The binder covers a patch of strands and loops, bordered by a helix, on a DUF38 domain-containing protein from Caenorhabditis. This surface mixes nonpolar side chains with charged ones.

The target sequence: MRILIALCLVVSLVWSKDPKDSALQKARFILKKMDKALESRNLAQFLKMHDKNFQFQFCKTTGKSVSDLEHVLKTDPYLSQTVVSKHHVSGDPSIPLIEKVGEKQWSFKYDEYLMLKDNVVYRSQGSITFIDDGANSKIIYAEEKCPQKIF

The starting design, a helical minibinder of 86 residues: DEDGERSSESFEAILSRFNDEEGFIAAFIAELNEERGGNPDTYIEMLEQVKSKDDLREILEKLLKEEGLSEEYRAFIKFLISRLRN

A model of the two together, with the target as the first chain:
């Protein structure tokens, strides 16, 4: 019984031919990995998710490499105090959940909530572009608005 | 569950209905349930049916009854419950 149920689930996943559905699941997985890395302060795991030539615009800070990202993460006052990180793909009905923007390249918008050690919560919004290379997806571009305290 | 749209967009669309404080609480509920290995459909269905702050508070109180939460998470859930009372 369990083997038959598991086989049916696997067969259903294989029969999903919509590349947007597959890319959206990878976007959700990317955000989940980001949350876990940020909450555990695992800088190496977080950096590994990004291409070495990762380009970004976080609030008023720009960067052109994963080394620049590492510097920002080590000096960012919000991330060093974060105890809860929640990112999810934007559900705004006026925009698509995910878009193909190049060969194996997908872009999506997200909402971010960061709770700090003193129970203060910050919100931001941004976008991520990633390369879907099968098992090893990499973030190649991201931008994010300046965080706003919401309580 | 016969509608394919349900499987690809349902929790993002549900989360988008909430703003600011309620949006954080809804996102927190959804992610905490997944991290604990809970059935995501159960909490997503509950969030889909939320019509008031009282509904959201009830979901948080249900979470407090679950075992395996750290004391820090329990205190935080109680804090969120108190904020929903105005």
């Amino acid at each position: 019984m369990r083997i038959l149920i598991a086989l049916c689930l696997v067969v259903s996943l294989v029969w999903s031919k919509d590349p947007k559905d597959s890319a959206l699941q990878k976007a959700r997985f990317i955000l989940k990995k980001m949350d876990k890395a940020l909450e555990s302060r695992n800088l190496a795991q977080f950096l590994k998710m990004h291409d070495k030539n990762f380009q970004f615009q976080f609030c008023k800070t720009t960067g052109k490499s994963v080394s620049d990202l590492e510097h920002v993460l080590k000096t960012d006052p919000y991330l060093s105090q974060t105890v809860v990180s929640k990112h999810h793909v934007s559900g705004d009905p006026s925009i698509p959940l995910i878009e193909k923007v190049g060969e194996k390249q997908w872009s999506f918008k997200y909402d971010e909530y960061l709770m700090l050690k003193d129970n203060v919560v910050y919100r931001s919004q941004g976008s991520i572009t990633f390369i879907d290379d099968g098992a090893n997806s990499k973030i190649i571009y991201a931008e994010e608005k300046c965080p706003q305290k919401i309580f | 569950d016969e509608d394919g749209e349900r499987s690809s967009e349902s929790f993002e669309a549900i989360l988008s209905r909430f703003n600011d404080e309620e949006g954080f609480i809804a996102a927190f509920i959804a992610e905490l349930n997944e991290e604990r290995g809970g059935n995501p459909d159960t909490y997503i269905e509950m969030l889909e049916q939320v019509k008031s702050k009282d509904d959201l508070r009830e979901i948080l109180e249900k979470l407090l009854k679950e075992e395996g939460l750290s004391e820090e998470y329990r205190a935080f859930i109680k804090f969120l419950i108190s904020r929903l009372r105005n």

Every structure and effect here comes from computation, and none has been confirmed by experiment. Each step edits the parent sequence, meaning the best design so far, and is compared with it. Edited residues belong to the binder, and the residues they touch belong to the target.

## Step 1: S16K, D20F and E31Y

Ser16 hydrogen-bonds to the Gly91 backbone, Asp20 forms a salt bridge with Arg123, and Glu31 rests against Lys86. Do S16K, D20F and E31Y leave predicted binding unchanged?

No, it goes down, and the parent sequence stays. The variant has no reliable placement on the target. Lost polar contacts or added bulk could be responsible, but we cannot single out one edit.

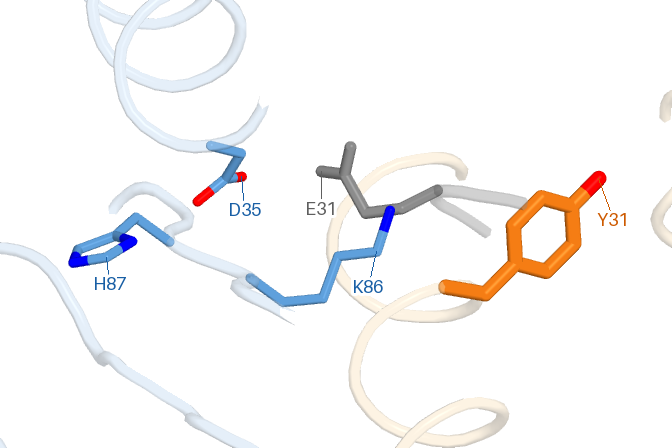
E31Y near Asp35, Lys86 and His87, with the old side chain gray, the new one orange and target residues blue. Dashes in these pictures mark polar contacts in a single prediction; the text goes by what most predictions agree on, which may be fewer bonds.

## Step 2: E21Q

Glu21, in the binder's second helix, lies against Phe151. Is predicted binding better after E21Q, or not?

Better, yes, and we keep the edit. Gln21 touches both Ile150 and Phe151 and hydrogen-bonds to the Ile150 backbone, while binder Ile25 now reaches Phe151. A neutral amide, able to donate a hydrogen bond, probably suits these nonpolar residues better than a carboxylate does.

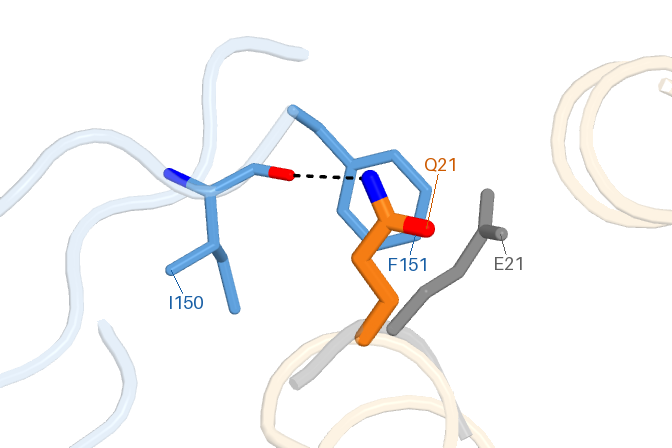
E21Q beside Ile150 and Phe151.

## Step 3: Q21F, F24Y and E34R

Gln21 holds the Ile150 backbone, Phe24 nestles among Tyr113, Met115, Val121 and Phe151, and Glu34 pairs with Lys32. Do Q21F, F24Y and E34R weaken predicted binding?

Yes, greatly, so we discard them. No convincing complex emerges. Each edit has a plausible cost: a lost hydrogen bond, a hydroxyl in nonpolar surroundings, or a positive charge facing lysine.

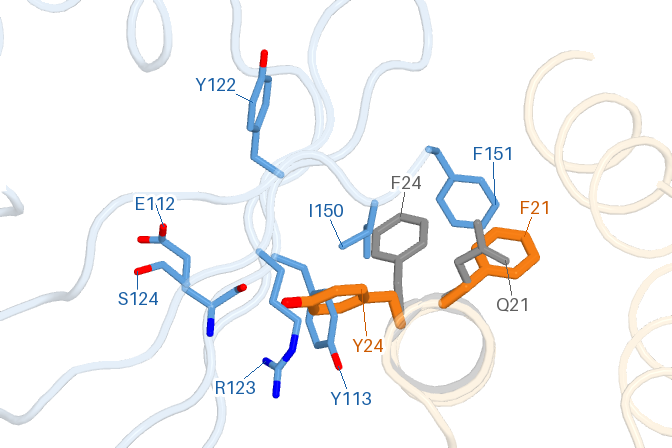
F24Y and Q21F laid onto the parent's pose, near Tyr113, Arg123, Ile150 and Phe151.

## Step 4: E12K

Glu12, in the first helix, forms a salt bridge with Arg28 and touches Val89. What happens to predicted binding in the E12K variant?

It likely falls a long way, and Glu12 stays. The binder's position becomes uncertain, presumably because attraction to Arg28 turns into repulsion.

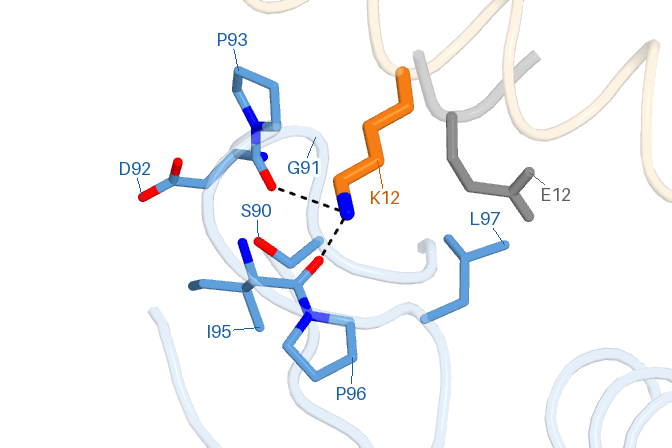
E12K near Ser90, Gly91, Asp92 and Leu97.

## Step 5: F24L and L80W

Phe24 sits in its nonpolar cluster, while Leu80, in the fifth helix, only grazes Phe151. What would you expect from F24L with L80W?

Expect weaker binding, and we keep neither. The binder shifts: Leu24 touches Lys86, Tyr113 and Val121 but loses Met115 and Phe151, and Trp80 meets Met115. Binder Gln21 loses its hydrogen bond. Leucine may underfill the site, or tryptophan may push the helices out of place.

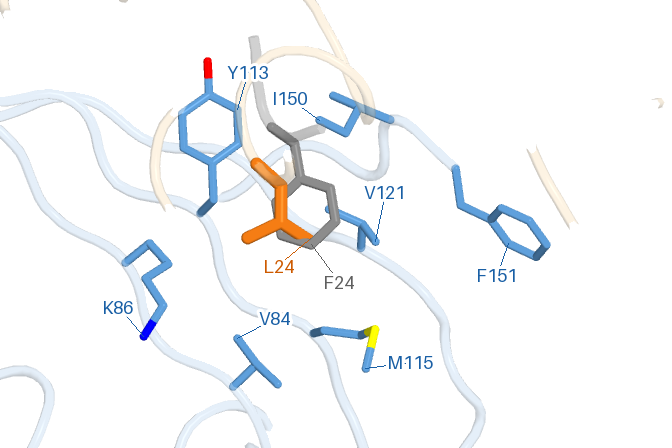
F24L among Lys86, Tyr113, Met115, Val121 and Phe151.

## Step 6: E31W

Glu31 leans on Lys86 but also lies near the like-charged Glu39. Does E31W leave predicted binding unchanged?

No, it drops sharply, and the edit is rejected. No dependable pose is found. Any relief from repulsion seems outweighed by putting a large, uncharged ring beside the lysine.

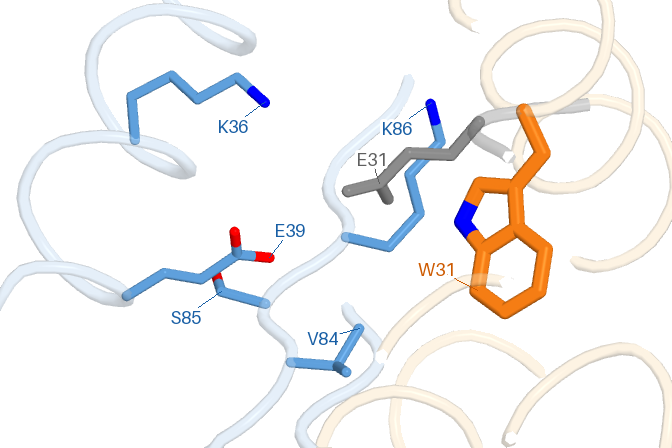
E31W laid onto the parent's pose, near Lys36, Glu39 and Lys86.

## Step 7: F76T

Phe76, in the fifth helix, contacts Met115 and Asn119. Is predicted binding better after F76T, or not?

It is better, and Thr76 enters the parent sequence. Threonine retains only Met115, but the binder shifts and its Phe24 gains Val84. The benefit may come from this reseating more than from threonine's own contact.

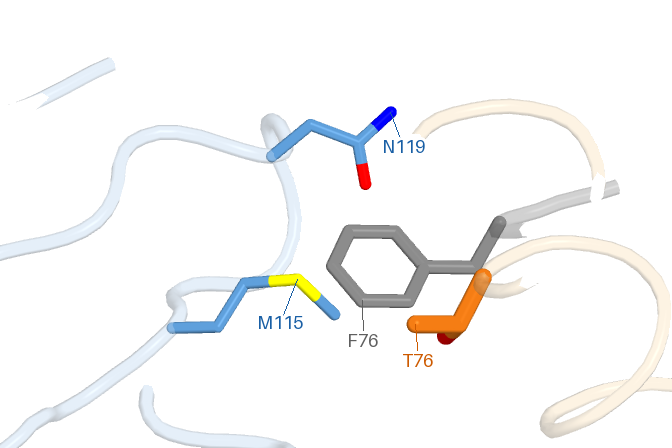
F76T beside Met115 and Asn119.

## Step 8: F24W

Phe24 now touches Val84, Tyr113, Met115, Val121 and Phe151. Does F24W weaken predicted binding?

Yes, severely, so Phe24 remains. Trp24 keeps all those partners and adds Lys86, so the contacts alone do not explain the loss. Perhaps the larger ring fits poorly.

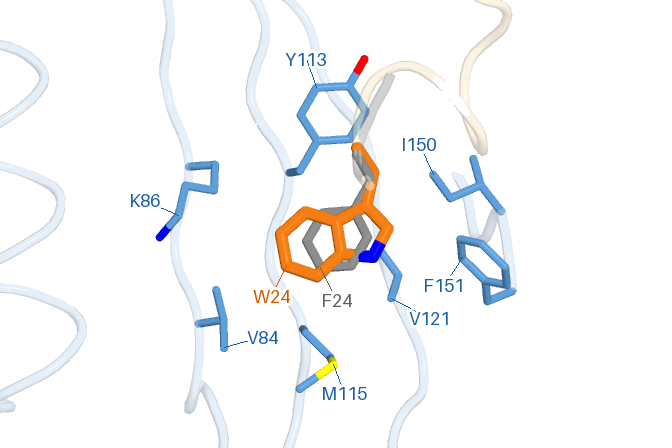
F24W among Val84, Lys86, Tyr113, Met115, Val121 and Phe151.

## Step 9: L80D

Leu80 rests on Phe151 in the current pose. What happens to predicted binding in the L80D variant?

It likely plunges, and we keep leucine. The binder finds no settled position. Aspartate is costly to shield from water beside an aromatic ring, and it may also destabilize the helix.

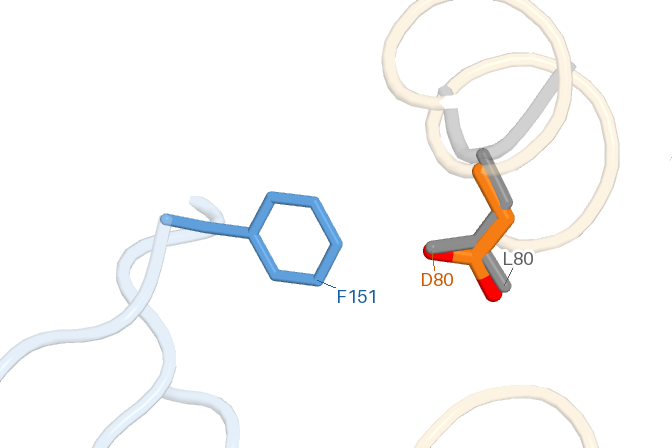
L80D laid onto the parent's pose, beside Phe151.

## Step 10: Q21Y

Gln21 contacts Ile150 and Phe151 and makes its hydrogen bond to the backbone. What would you expect from Q21Y?

Expect weaker binding, so Gln21 stays. Tyr21 touches only Phe151, the hydrogen bond disappears, and binder Phe24 and Ile25 both lose Phe151. The ring apparently gains its contact at its neighbors' expense.

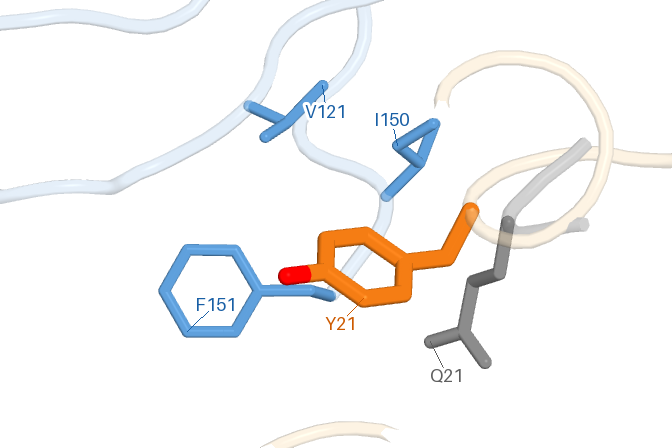
Q21Y near Val121, Ile150 and Phe151.

## Step 11: L15H

Leu15, in the first helix, lies against His88. Does L15H leave predicted binding unchanged?

Yes, roughly, and the parent sequence stands. His15 touches Asp111 and hydrogen-bonds to Tyr113, while binder Phe11 takes up His88. Binder Ser16, however, loses its bond to Gly91, so gains and losses may cancel.

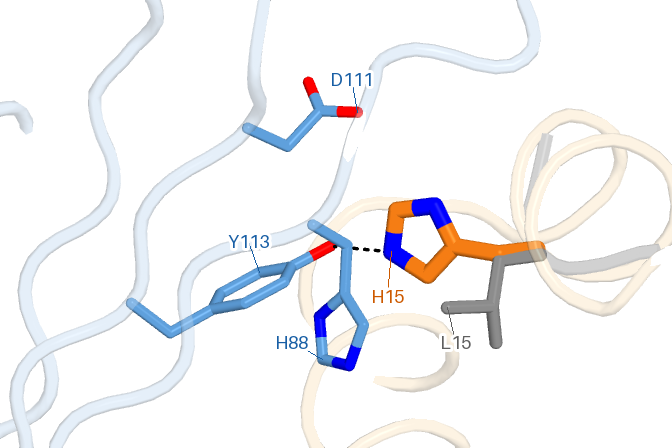
L15H near His88, Asp111 and Tyr113.

## Step 12: E12D

Glu12 reaches both Arg28 and Val89. Is predicted binding better after E12D, or not?

It is much worse, and we retain glutamate. Asp12 preserves the salt bridge but loses Val89, and the binder moves. Charge alone seems insufficient here, and glutamate's extra carbon probably supplies the necessary reach.

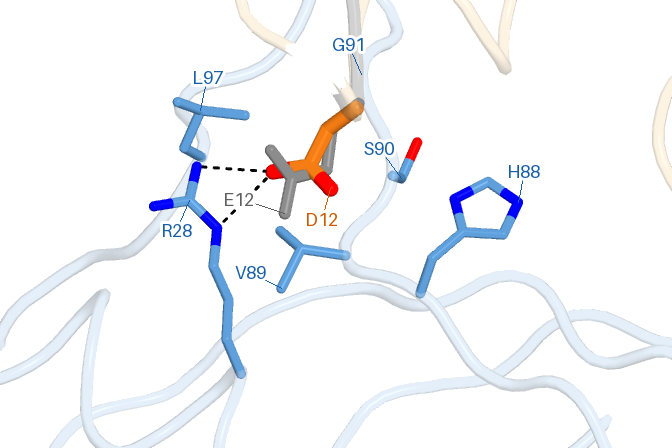
E12D near Arg28, Val89 and Leu97.

## Step 13: E12I, L15H and R83L

Glu12 pairs with Arg28, Leu15 touches His88, and Arg83 lies on Phe151. Do E12I, L15H and R83L weaken predicted binding?

Yes, by a wide margin, and none is kept. The complex is poorly defined. L15H alone changes little, so suspicion falls on the removal of Glu12, though R83L may contribute.

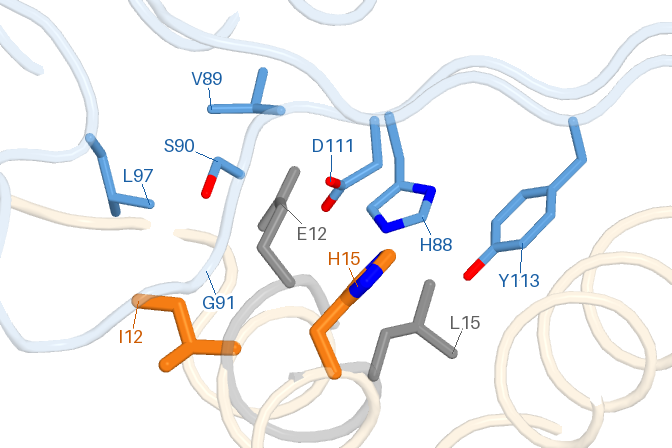
E12I and L15H laid onto the parent's pose, near His88, Val89, Leu97 and Tyr113.

## Step 14: S10A and E31H

Ser10 only brushes Arg28 and Leu97, while Glu31 sits against Lys86. What happens to predicted binding with S10A and E31H?

It likely falls steeply, leaving the parent sequence in place. No trustworthy pose appears. Losing the acid beside Lys86 would echo E31W, but these two edits are not tested separately.

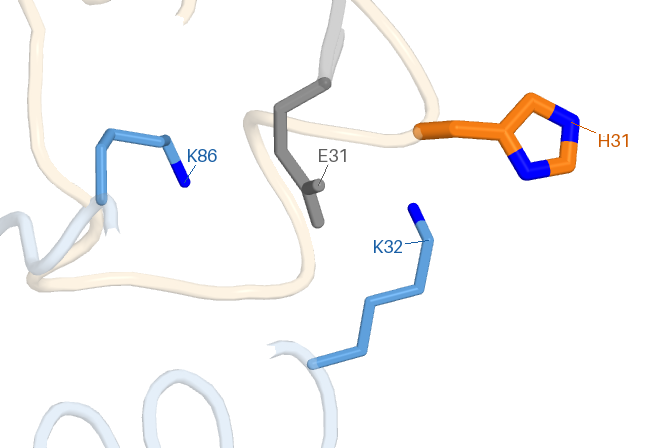
E31H laid onto the parent's pose, near Lys32 and Lys86.

## Step 15: T76Y and R83K

Thr76 touches Met115, and Arg83 touches Phe151. What would you expect from T76Y with R83K?

Expect stronger binding, and both edits go forward. Tyr76 spreads across Val83, Val84 and Met115, while Lys83 keeps Phe151. Wider nonpolar coverage may help, although lysine's share is unknown. Evidently the earlier gain with threonine does not mean that position 76 must be small.

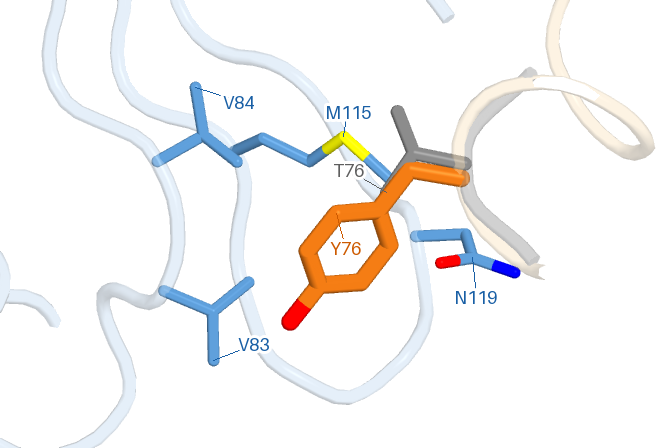
T76Y near Val83, Val84, Met115 and Asn119.

## Step 16: A27V, F28M and F79Q

Ala27 contacts Lys86, Phe28 contacts Val84, and Phe79 lies on Met115 and Asn119. Do A27V, F28M and F79Q leave predicted binding unchanged?

Yes, about the same, so we do not adopt them. Val27 adds Tyr113, Met28 adds Lys86, and binder Lys83 hydrogen-bonds to the Asn119 backbone. In exchange, Gln79 only skims Asn119, binder Phe24 loses Val84, and binder Tyr76 loses Val83. These changes plausibly offset one another.

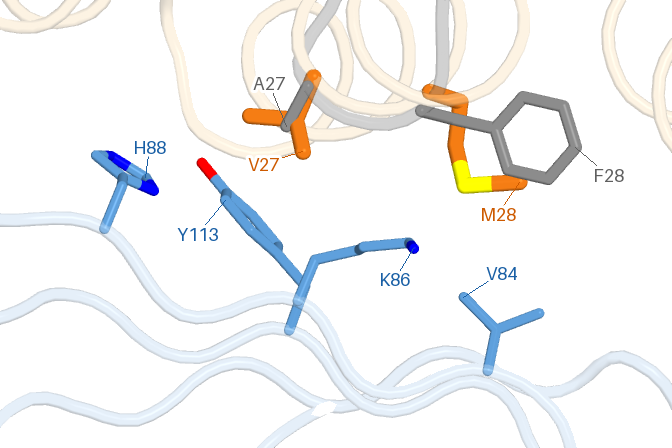
A27V and F28M near Val84, Lys86, His88 and Tyr113.

## Step 17: A27S

Ala27 sits against Lys86. Is predicted binding better after A27S, or not?

It is essentially unchanged, and alanine stays. Ser27 keeps Lys86 and hydrogen-bonds to His88. That bond may merely repay the cost of taking the hydroxyl away from water.

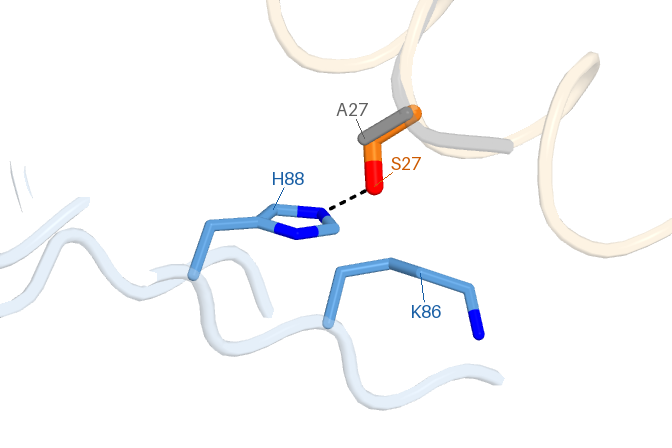
A27S beside Lys86 and His88.

## Step 18: E9A, D20P and E31D

Glu9 has no steady partner, Asp20 pairs with Arg123 and touches Ile150, and Glu31 rests on Lys86. Do E9A, D20P and E31D weaken predicted binding?

No, they strengthen it, and all are kept. Asp31 forms a salt bridge with Lys86, despite lying near Asp35. Pro20 gives up its salt bridge but still touches Arg123 and Ile150. Ala9 grazes Arg28 and Leu97, and the backbone of binder Ser8 hydrogen-bonds to Arg28. The new polar contacts may help, as may proline stiffening the start of the second helix, but we cannot divide the credit.

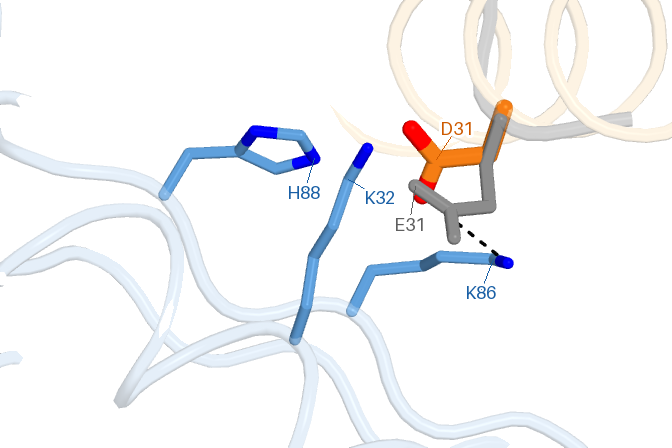
E31D near Lys32, Lys86 and His88.

## The resulting design

The best design overall carries E9A, D20P, E21Q, E31D, F76Y and R83K. Its interface is confidently modelled, and it is predicted to bind far better than the starting design.

Its sequence: DEDGERSSASFEAILSRFNPQEGFIAAFIADLNEERGGNPDTYIEMLEQVKSKDDLREILEKLLKEEGLSEEYRAYIKFLISKLRN

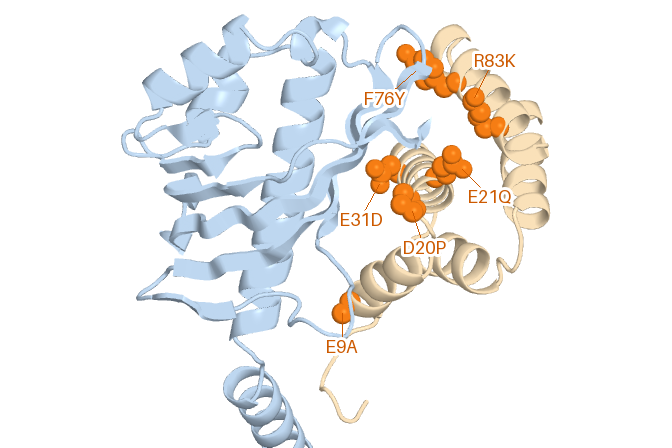
The final complex, with the target pale blue, the binder pale orange and side chains that differ from the start as orange spheres.

So what does this target want? The predictions favor phenylalanine at binder position 24, set among target Val84, Tyr113, Met115, Val121 and Phe151. They favor glutamate at 12, long enough to reach both Arg28 and Val89, and glutamine at 21, bonded to the Ile150 backbone. Leucine suits 80, and an acid suits 31 beside Lys86. Tyrosine at 76 and aspartate at 31 appear helpful, though each arrives with other edits. Positions 15 and 27 tolerate some change without a gain.

The same predictions argue against shortening Glu12 or reversing its charge, enlarging Phe24, placing rings at 21 or 31, and putting an acid at 80. On this surface, an extra contact seems worthwhile only when the existing fit survives it.